Researcher: The target is ribonuclease P protein component 2, from a Candidatus Woesearchaeota archaeon.

Target sequence: MQKKTKIKVLTPTLREKKRYLVYSVDYFGNKASESLKLKNTMNKGLLDFLGTFGYASAGVMFIKGSGKKGILRVDRKHVDHVRTSLMTVKKIDSKDITIRCLGLSGSVNKANQIYESI

Starting binder: MSLEEISLDDSDPSSVFDKLFQLYDIASELVLSSSSSSSSSSSSSKKKKREELKYLREKFVEFLRKNESKYDEFDSRLFSRFLDRIEELIRKI

Folding the sequences together gives this model.
């Protein structure tokens, strides 16, 4: 017979389309910038590199973060594009930085584990 | 992560991006160590690694040129800009 509980109507492709990218920022010993400044700098870099349409297509969402690390949610098809765009970001507040991807997962729980470990 | 483990035998875009990420990570680490004391490593060792990175970058440029027809315009521009960023890092070593 029918199951009493409706299975949530999530297509497999919708559930599998997102990836969580864990990034860190190296300031080379300088003081880290505030979370909002880093987010704005990263957004500018994404827009500059991907363009308006590319950025919108990538489905970027900032899940959480500080000035030193964070988690982005990204469309699976654009993970490499977003990752590359972030790595071209080279300055914040006139300070040299490098951004590195330390983890990539389809699970927000796994991404949180990686985030907390760094 | 070792420069010897970076090979250019797979033209799939995802594989190319992965290799470029590895090259970027190595270059970034060398820039970081160059900004600190060189007491634990000699300048000839860093010079050797810098030349290896330059060589690998040139190999990537050649590989991408040879396989240019396999990539759309968007990926080609991303590869080019990423290689430019790697070159900038190498020059700081």
């Amino acid at each position: 017979m029918q199951k009493k509980t409706k299975i949530k109507v999530l297509t497999p492709t919708l559930r599998e389309k997102k990836r969580y990218l864990v990034y860190s920022v190296d300031y080379f010993g300088n003081k880290a910038s505030e979370s909002l400044k880093l987010k704005n700098t990263m957004n500018k870099g994404l827009l500059d590199f991907l363009g308006t349409f590319g950025y919108a297509s990538a489905g970027v969402m900032f899940i959480k973060g500080s000035g030193k690390k964070g988690i982005l949610r990204v469309d699976r098809k654009h993970v490499d594009h977003v990752r590359t765009s972030l790595m071209t970001v080279k300055k914040i507040d006139s300070k040299d930085i490098t951004i590195r991807c330390l983890g990539l997962s389809g699970s927000v729980n796994k991404a949180n584990q990686i985030y907390e470990s760094i | 992560m070792s420069l010897e483990e970076i090979s250019l035998d797979d033209s799939d875009p995802s594989s190319v991006f992965d290799k470029l990420f590895q090259l970027y990570d190595i270059a970034s680490e060398l820039v970081l160590s160059s900004s600190s004391s060189s007491s634990s490593s000699s300048s000839s060792s860093k010079k050797k690694k810098r030349e290896e990175l330059k060589y690998l970058r040139e190999k990537f440029v050649e590989f991408l040129r040879k396989n240019e027809s396999k990539y759309d315009e968007f990926d080609s521009r991303l590869f080019s800009r990423f290689l430019d960023r790697i070159e900038e890092l190498i020059r700081k070593i």

All the structures and binding effects we discuss are predicted by computation, and none is measured in a laboratory.

Is there any binding penalty from Asp25Asn in the binder?

Modeller: Yes, a penalty is predicted. Position 25, in the binder's first helix, only grazes target Arg100 with either side chain. Losing the negative charge may weaken a longer-range attraction to that arginine. The starting binder remains the best design so far.

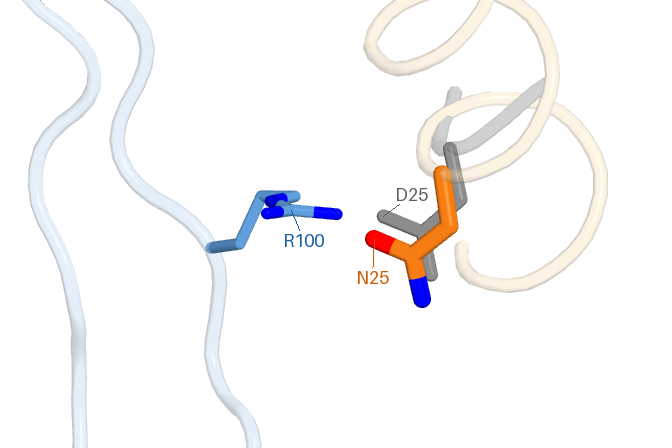
Asp25Asn beside target Arg100, with the old side chain gray, the new one orange and the target blue. In every panel, a dashed line is a polar contact in that particular model; a bond that most other predictions lack is treated as absent in the text.

Researcher: Does Tyr24Ile strengthen or weaken the complex with the target?

Modeller: It weakens the modelled complex greatly. The tyrosine, in the first helix, rests against target Met87 and hydrogen-bonds to the backbone of target Ile99. Isoleucine is shorter and has no hydroxyl to make that bond, which may explain the loss, though the variant cannot be placed reliably on the target.

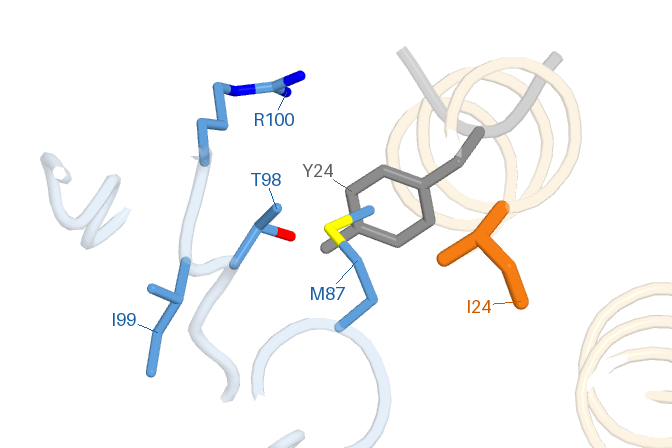
Tyr24Ile with target Met87, Thr98, Ile99 and Arg100.

Researcher: Could Ser14Val give the binder a tighter hold on the target?

Modeller: No, a looser hold is expected. At this first-helix position, both the polar serine and the branched, nonpolar valine merely brush target Asp80, so the contacts don't explain the drop.

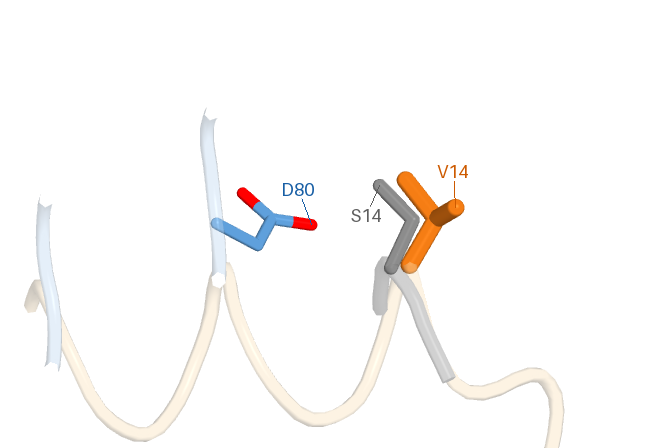
Ser14Val near target Asp80.

Researcher: I'm deciding whether to order Phe17His + Asp75His + Arg85His. Does it bind better or worse than the best design so far?

Modeller: Far worse; predicted binding drops sharply. In the first helix, binder Phe17 lies against target Asp80 and His81. In the third, binder Asp75 hydrogen-bonds to that same histidine, while binder Arg85 bonds to the target's Met87 backbone and touches its Thr88 and Lys90. The variant has no dependable bound arrangement, and this round cannot divide the blame among the replacements.

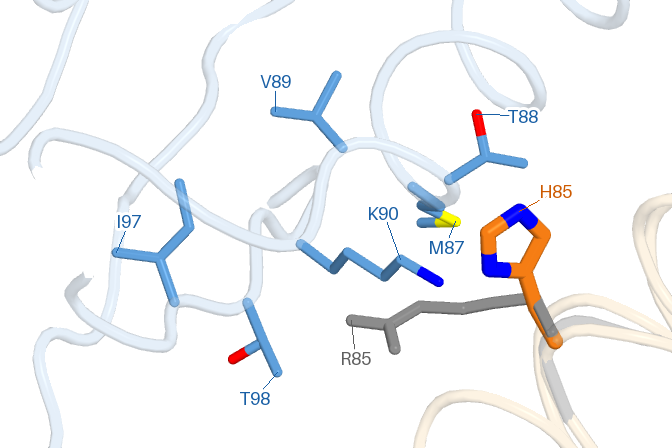
Arg85His laid onto the earlier design's pose, with target Met87, Thr88 and Lys90.

Researcher: Assess whether Tyr24Thr is likely to gain or lose affinity for the target.

Modeller: It is predicted to lose a great deal. Threonine keeps a hydroxyl, but is probably too short to cover target Met87 and reach the target's Ile99 backbone as tyrosine does. Its own contacts are uncertain.

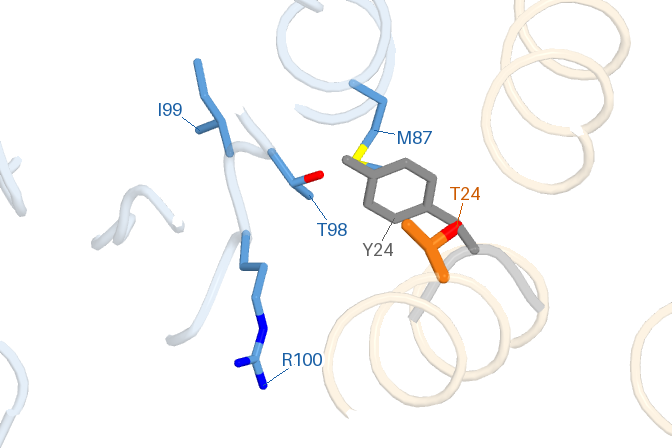
Tyr24Thr with target Met87, Thr98, Ile99 and Arg100.

Researcher: Any binding penalty from Phe17His alone?

Modeller: Yes, a large predicted penalty. The binder no longer settles convincingly on the target, perhaps because a smaller, more polar ring cannot reproduce phenylalanine's fit against target Asp80 and His81. This replacement could account for the triple histidine result, although that doesn't clear the other two.

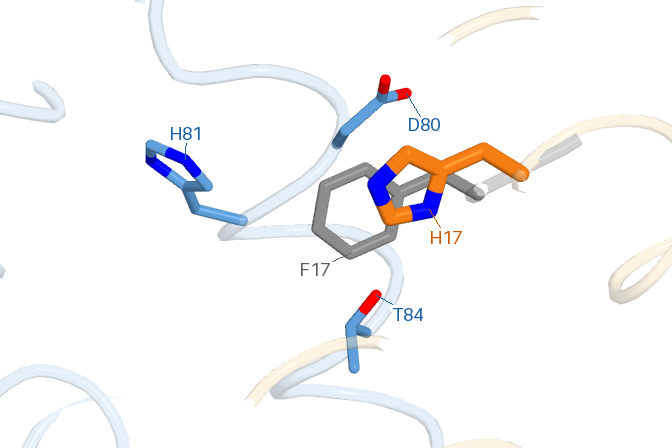
Phe17His with target Asp80, His81 and Thr84.

Researcher: Does Phe21Lys strengthen or weaken the complex?

Modeller: It weakens it severely in the prediction. Binder Phe21 extends from the first helix onto Asp80, Arg83, Thr84 and Met87 along a target helix. Where lysine would sit is unclear, but it presumably sacrifices the ring's broad nonpolar surface and brings a positive charge near target Arg83.

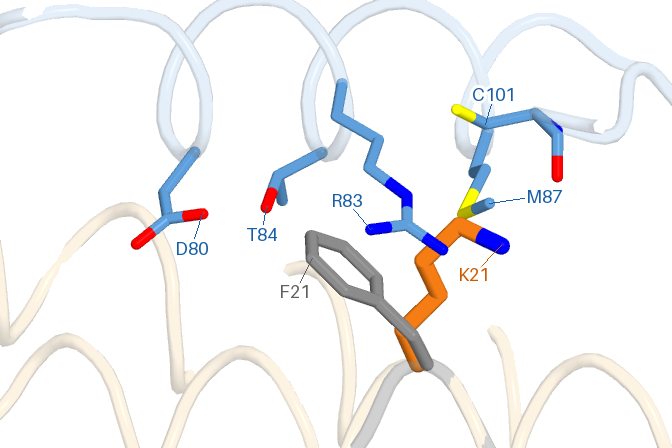
Phe21Lys laid onto the earlier design's pose, with target Asp80, Arg83, Thr84 and Met87.

Researcher: Could Ser14Tyr + Tyr24Asp + Arg85Thr give a tighter hold?

Modeller: No, the computed hold is much looser. Binder Ser14 hardly meets target Asp80, but binder Tyr24 and Arg85 both hydrogen-bond to the target's backbone, and shorter side chains may fail to reach it. With three replacements and no trustworthy bound structure, the cause can't be isolated.

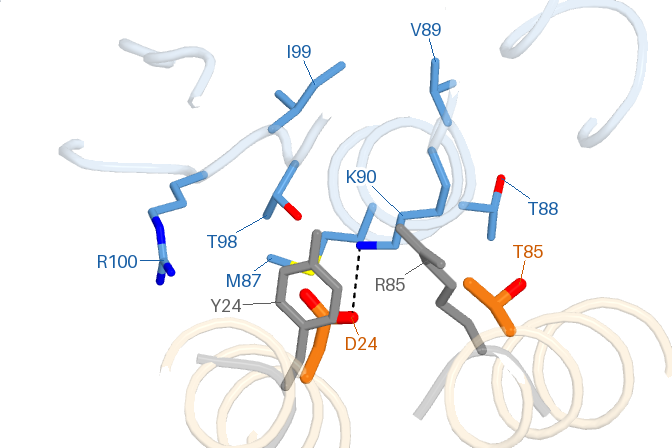
Arg85Thr and Tyr24Asp with target Met87, Thr88, Lys90 and Ile99.

Researcher: If I order Tyr24Gln, should I expect better or worse binding than the best design so far?

Modeller: Much worse, by the prediction. Glutamine can form hydrogen bonds, yet the variant finds no well-defined placement. That suggests a polar group for the target's Ile99 backbone is insufficient without the rigid ring that lies on target Met87.

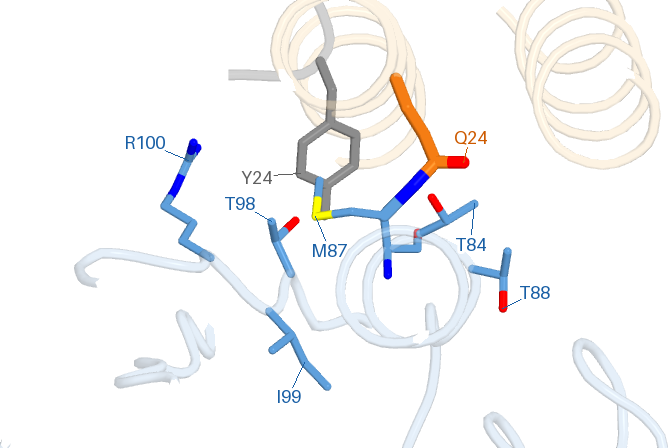
Tyr24Gln with target Thr84, Met87, Ile99 and Arg100.

Researcher: Is Tyr24Glu likely to gain or lose affinity?

Modeller: A heavy loss is expected. The new contacts are unresolved, but glutamate lacks a ring to cover target Met87, and its charged carboxylate cannot donate a hydrogen bond as tyrosine can. Any attraction to nearby target Arg100 seems not to compensate.

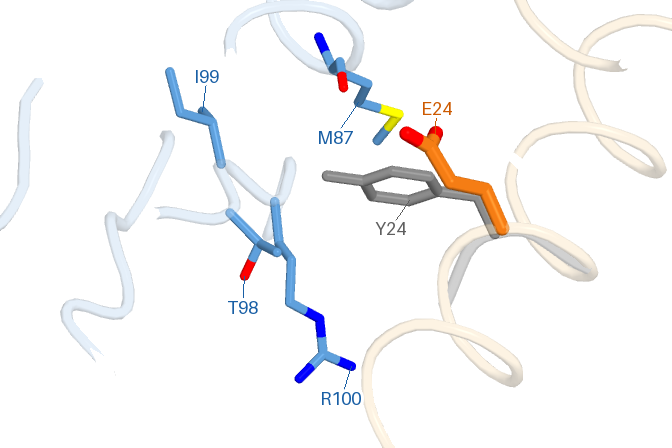
Tyr24Glu laid onto the earlier design's pose, with target Met87, Ile99 and Arg100.

Researcher: Does Arg81Phe carry any binding penalty?

Modeller: Yes, the modelled penalty is large. Binder Arg81, in the third helix, leans on target Phe49. Two aromatic rings can pair well, but no convincing complex emerges here. Arginine's flexible reach, or the attraction of its positive charge to the ring, may be what matters. None of the replacements up to here is kept.

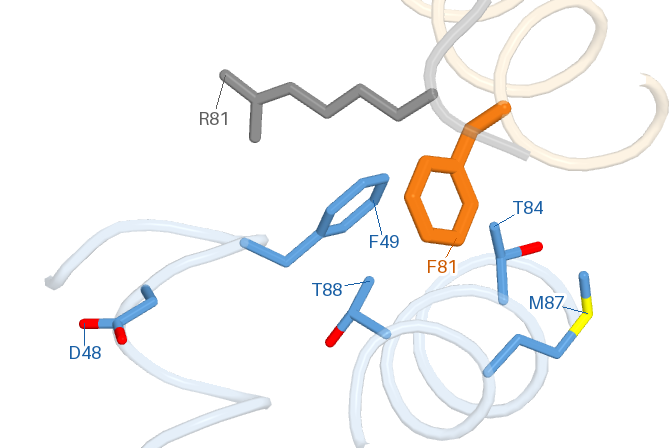
Arg81Phe with target Asp48, Phe49 and Thr84.

Researcher: Does Asp75Asn strengthen or weaken the complex?

Modeller: It strengthens the predicted complex. Both side chains hydrogen-bond from the third helix to target His81, so the contacts alone don't show why. Possibly a neutral amide is easier to withdraw from water than a charged carboxylate. Asp75Asn is carried forward in the best design so far.

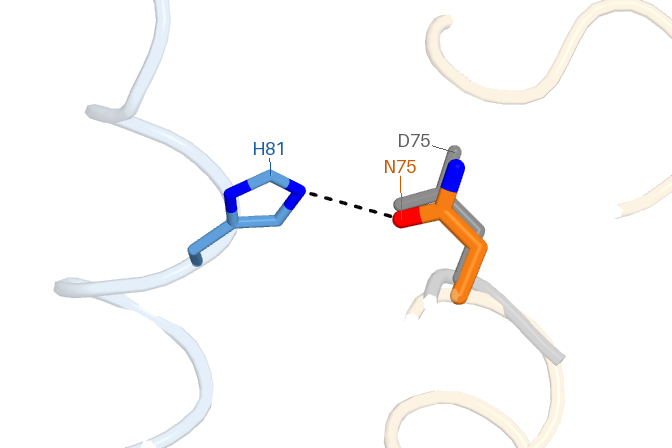
Asp75Asn beside target His81.

Researcher: Could adding Asp18Glu + Leu32Val + Phe82Ile tighten the hold?

Modeller: Yes, a tighter hold is predicted. In the first helix, binder Asp18 sits near the like charge of target Asp80, whereas the longer glutamate forms a salt bridge with target Arg83. Further along, Val32 nestles against target Asp26 and Phe28, which leucine only skims. In the third helix, Ile82 keeps phenylalanine's contacts with target Thr84 and Met87.

Elsewhere, binder Tyr24, Leu78 and Arg85 gain packing against target Arg100, Thr84 and Met87, respectively. Target His81 loses its contact with binder Phe17 and its hydrogen bond with binder Asn75, and binder Phe74 leaves target Leu50. Better charge pairing and fit may outweigh those losses, but no single replacement can take the credit. All three are kept.

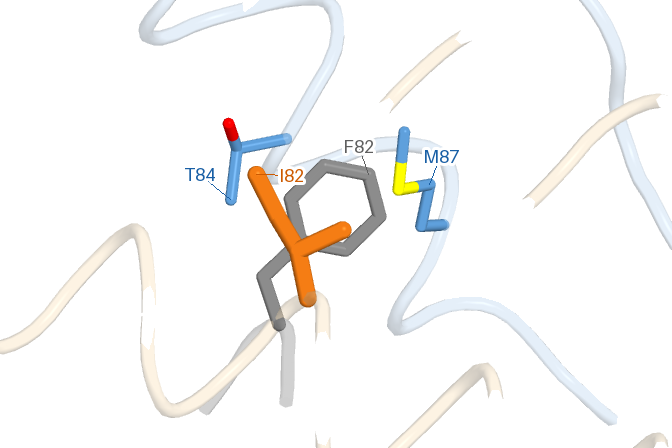
Phe82Ile with target Thr84 and Met87.

Researcher: I'm considering ordering Val31Ala. Does it bind better or worse than the best design so far?

Modeller: Better; computed binding improves. This first-helix valine presses on target Phe28, which alanine scarcely reaches. However, binder Ser35 now meets that ring, and binder Tyr24 gains a hydrogen bond to target Thr98 and packing against target Ile99, while binder Leu89 loses touch with Thr98. The smaller side chain may let the helix settle more snugly along the target's strand. Val31Ala is carried forward.

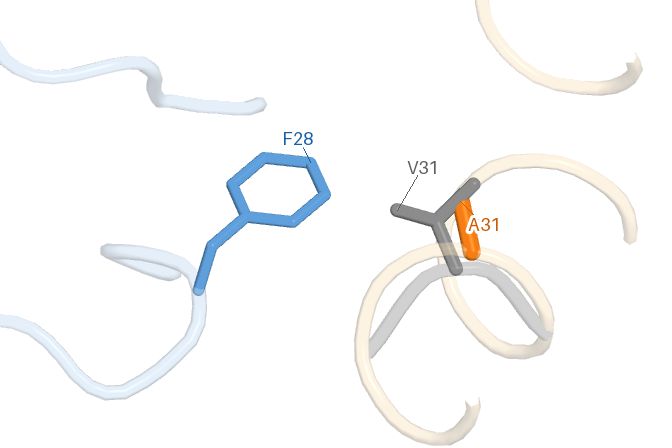
Val31Ala beside target Phe28.

Researcher: Assess whether Arg65Lys is likely to gain or lose affinity.

Modeller: Likely neither; predicted affinity holds about level. Position 65 is in the binder's second helix, where neither positively charged side chain makes lasting contact with the target. The replacement isn't kept.

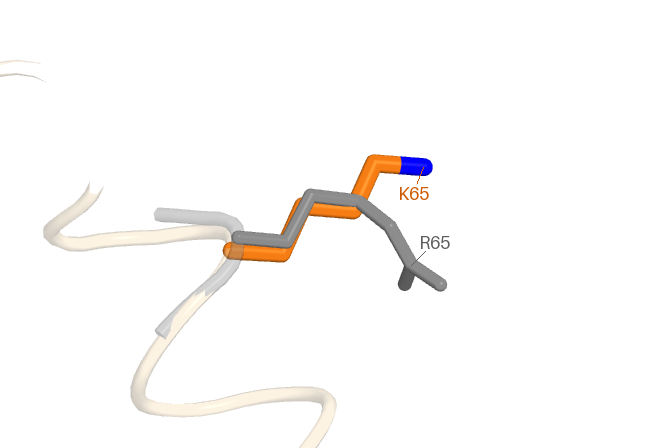
Arg65Lys, with no target residue close enough to be drawn.

Researcher: Any binding penalty from Ser28Ala + Ser35Ala + Lys92Arg?

Modeller: Essentially none is predicted, and no bonus either. In the first helix, Ala28 trades serine's hydrogen bond to target Thr98 for packing and still touches target Arg100, while Ala35 stays against target Phe28. In the third, Arg92 preserves lysine's contacts with target Phe28 and Asp96. Binder Ala31 gains packing with Phe28, but binder Tyr24 loses its bond to Thr98. These shifts may offset one another, and the best design so far stands.

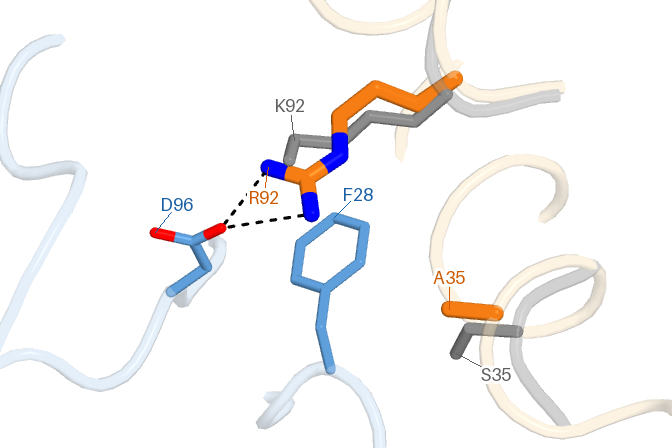
Lys92Arg and Ser35Ala with target Phe28 and Asp96.

Researcher: Made on the best design so far, does Tyr24Ile strengthen or weaken the complex?

Modeller: It weakens the modelled complex, though less drastically than in the starting binder. Isoleucine still touches target Met87 but loses the hydrogen bonds to target Thr98 and the Ile99 backbone, along with packing against Ile99 and Arg100. Binder Ile82 and Arg85 also let go of Met87, with the arginine shifting to target Thr88 and the Val89 backbone. Nonpolar contact alone apparently cannot replace tyrosine's link between the target's helix and strand, so Tyr24 stays.

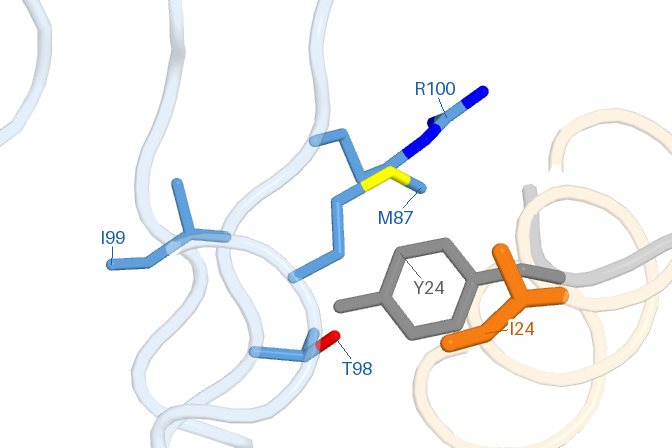
Tyr24Ile with target Met87, Thr98, Ile99 and Arg100.

Researcher: Could Glu29Gln give the binder a tighter hold?

Modeller: No, the expected hold stays similar. This first-helix glutamate forms a salt bridge with target Arg100 in the starting binder, but only grazes it in the current one. Glutamine lies against that arginine, perhaps making up for the lost charge. It isn't carried forward.

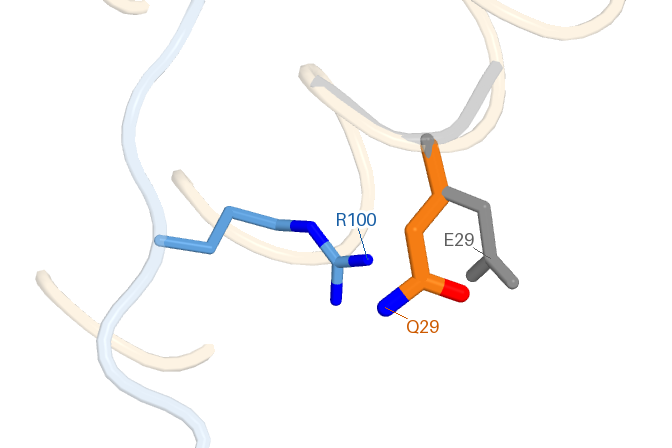
Glu29Gln beside target Arg100.

Researcher: Suppose I order Lys92Arg alone. Does it bind better or worse than the best design so far?

Modeller: Neither; predicted binding is about the same. Near the end of the third helix, either side chain rests on target Phe28 and forms a salt bridge with target Asp96, suggesting that both supply enough length and charge. Binder Ala31 gains packing with Phe28 without evident benefit, and lysine stays.

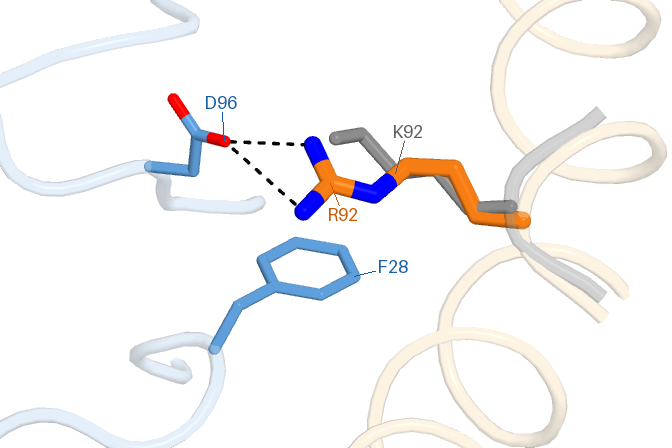
Lys92Arg with target Phe28 and Asp96.

Researcher: Which design is best overall?

Modeller: The one carrying Asp18Glu + Val31Ala + Leu32Val + Asp75Asn + Phe82Ile. It is predicted to bind far better than the starting binder, and its interface is modelled with confidence.

Final sequence: MSLEEISLDDSDPSSVFEKLFQLYDIASELAVSSSSSSSSSSSSSKKKKREELKYLREKFVEFLRKNESKYDEFNSRLFSRILDRIEELIRKI

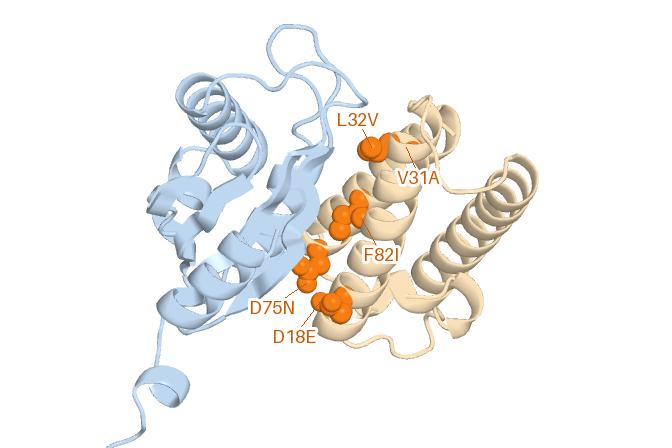
The final complex, with the target pale blue, the binder pale orange and side chains that differ from the start as orange spheres.

Researcher: What does this target want from a binder?

Modeller: The predictions favor an interface built on the binder's first and third helices. The first supplies aromatic rings: Phe17 against target Asp80, Phe21 across target Asp80, Arg83 and Met87, and Tyr24 spanning from Met87 to hydrogen bonds with the target's Thr98 and Ile99. Beside target Phe28, a small alanine is favored over valine at binder position 31.

In the third helix, the favored design sets nonpolar Phe74, Leu78 and Ile82 against the target's helical surface and has neutral asparagine at 75. Binder Arg81 meets target Phe49, and binder Arg85 bonds to the target's backbone. Salt bridges join binder Glu88 to target Lys90, and lysine or arginine at binder position 92 to target Asp96. Binder Glu18, Val32 and Ile82 are supported only as a group.

The predictions argue against giving the binder histidine at 17, lysine at 21, phenylalanine at 81 or a smaller, nonaromatic side chain at 24, and less strongly against valine at 14 or asparagine at 25.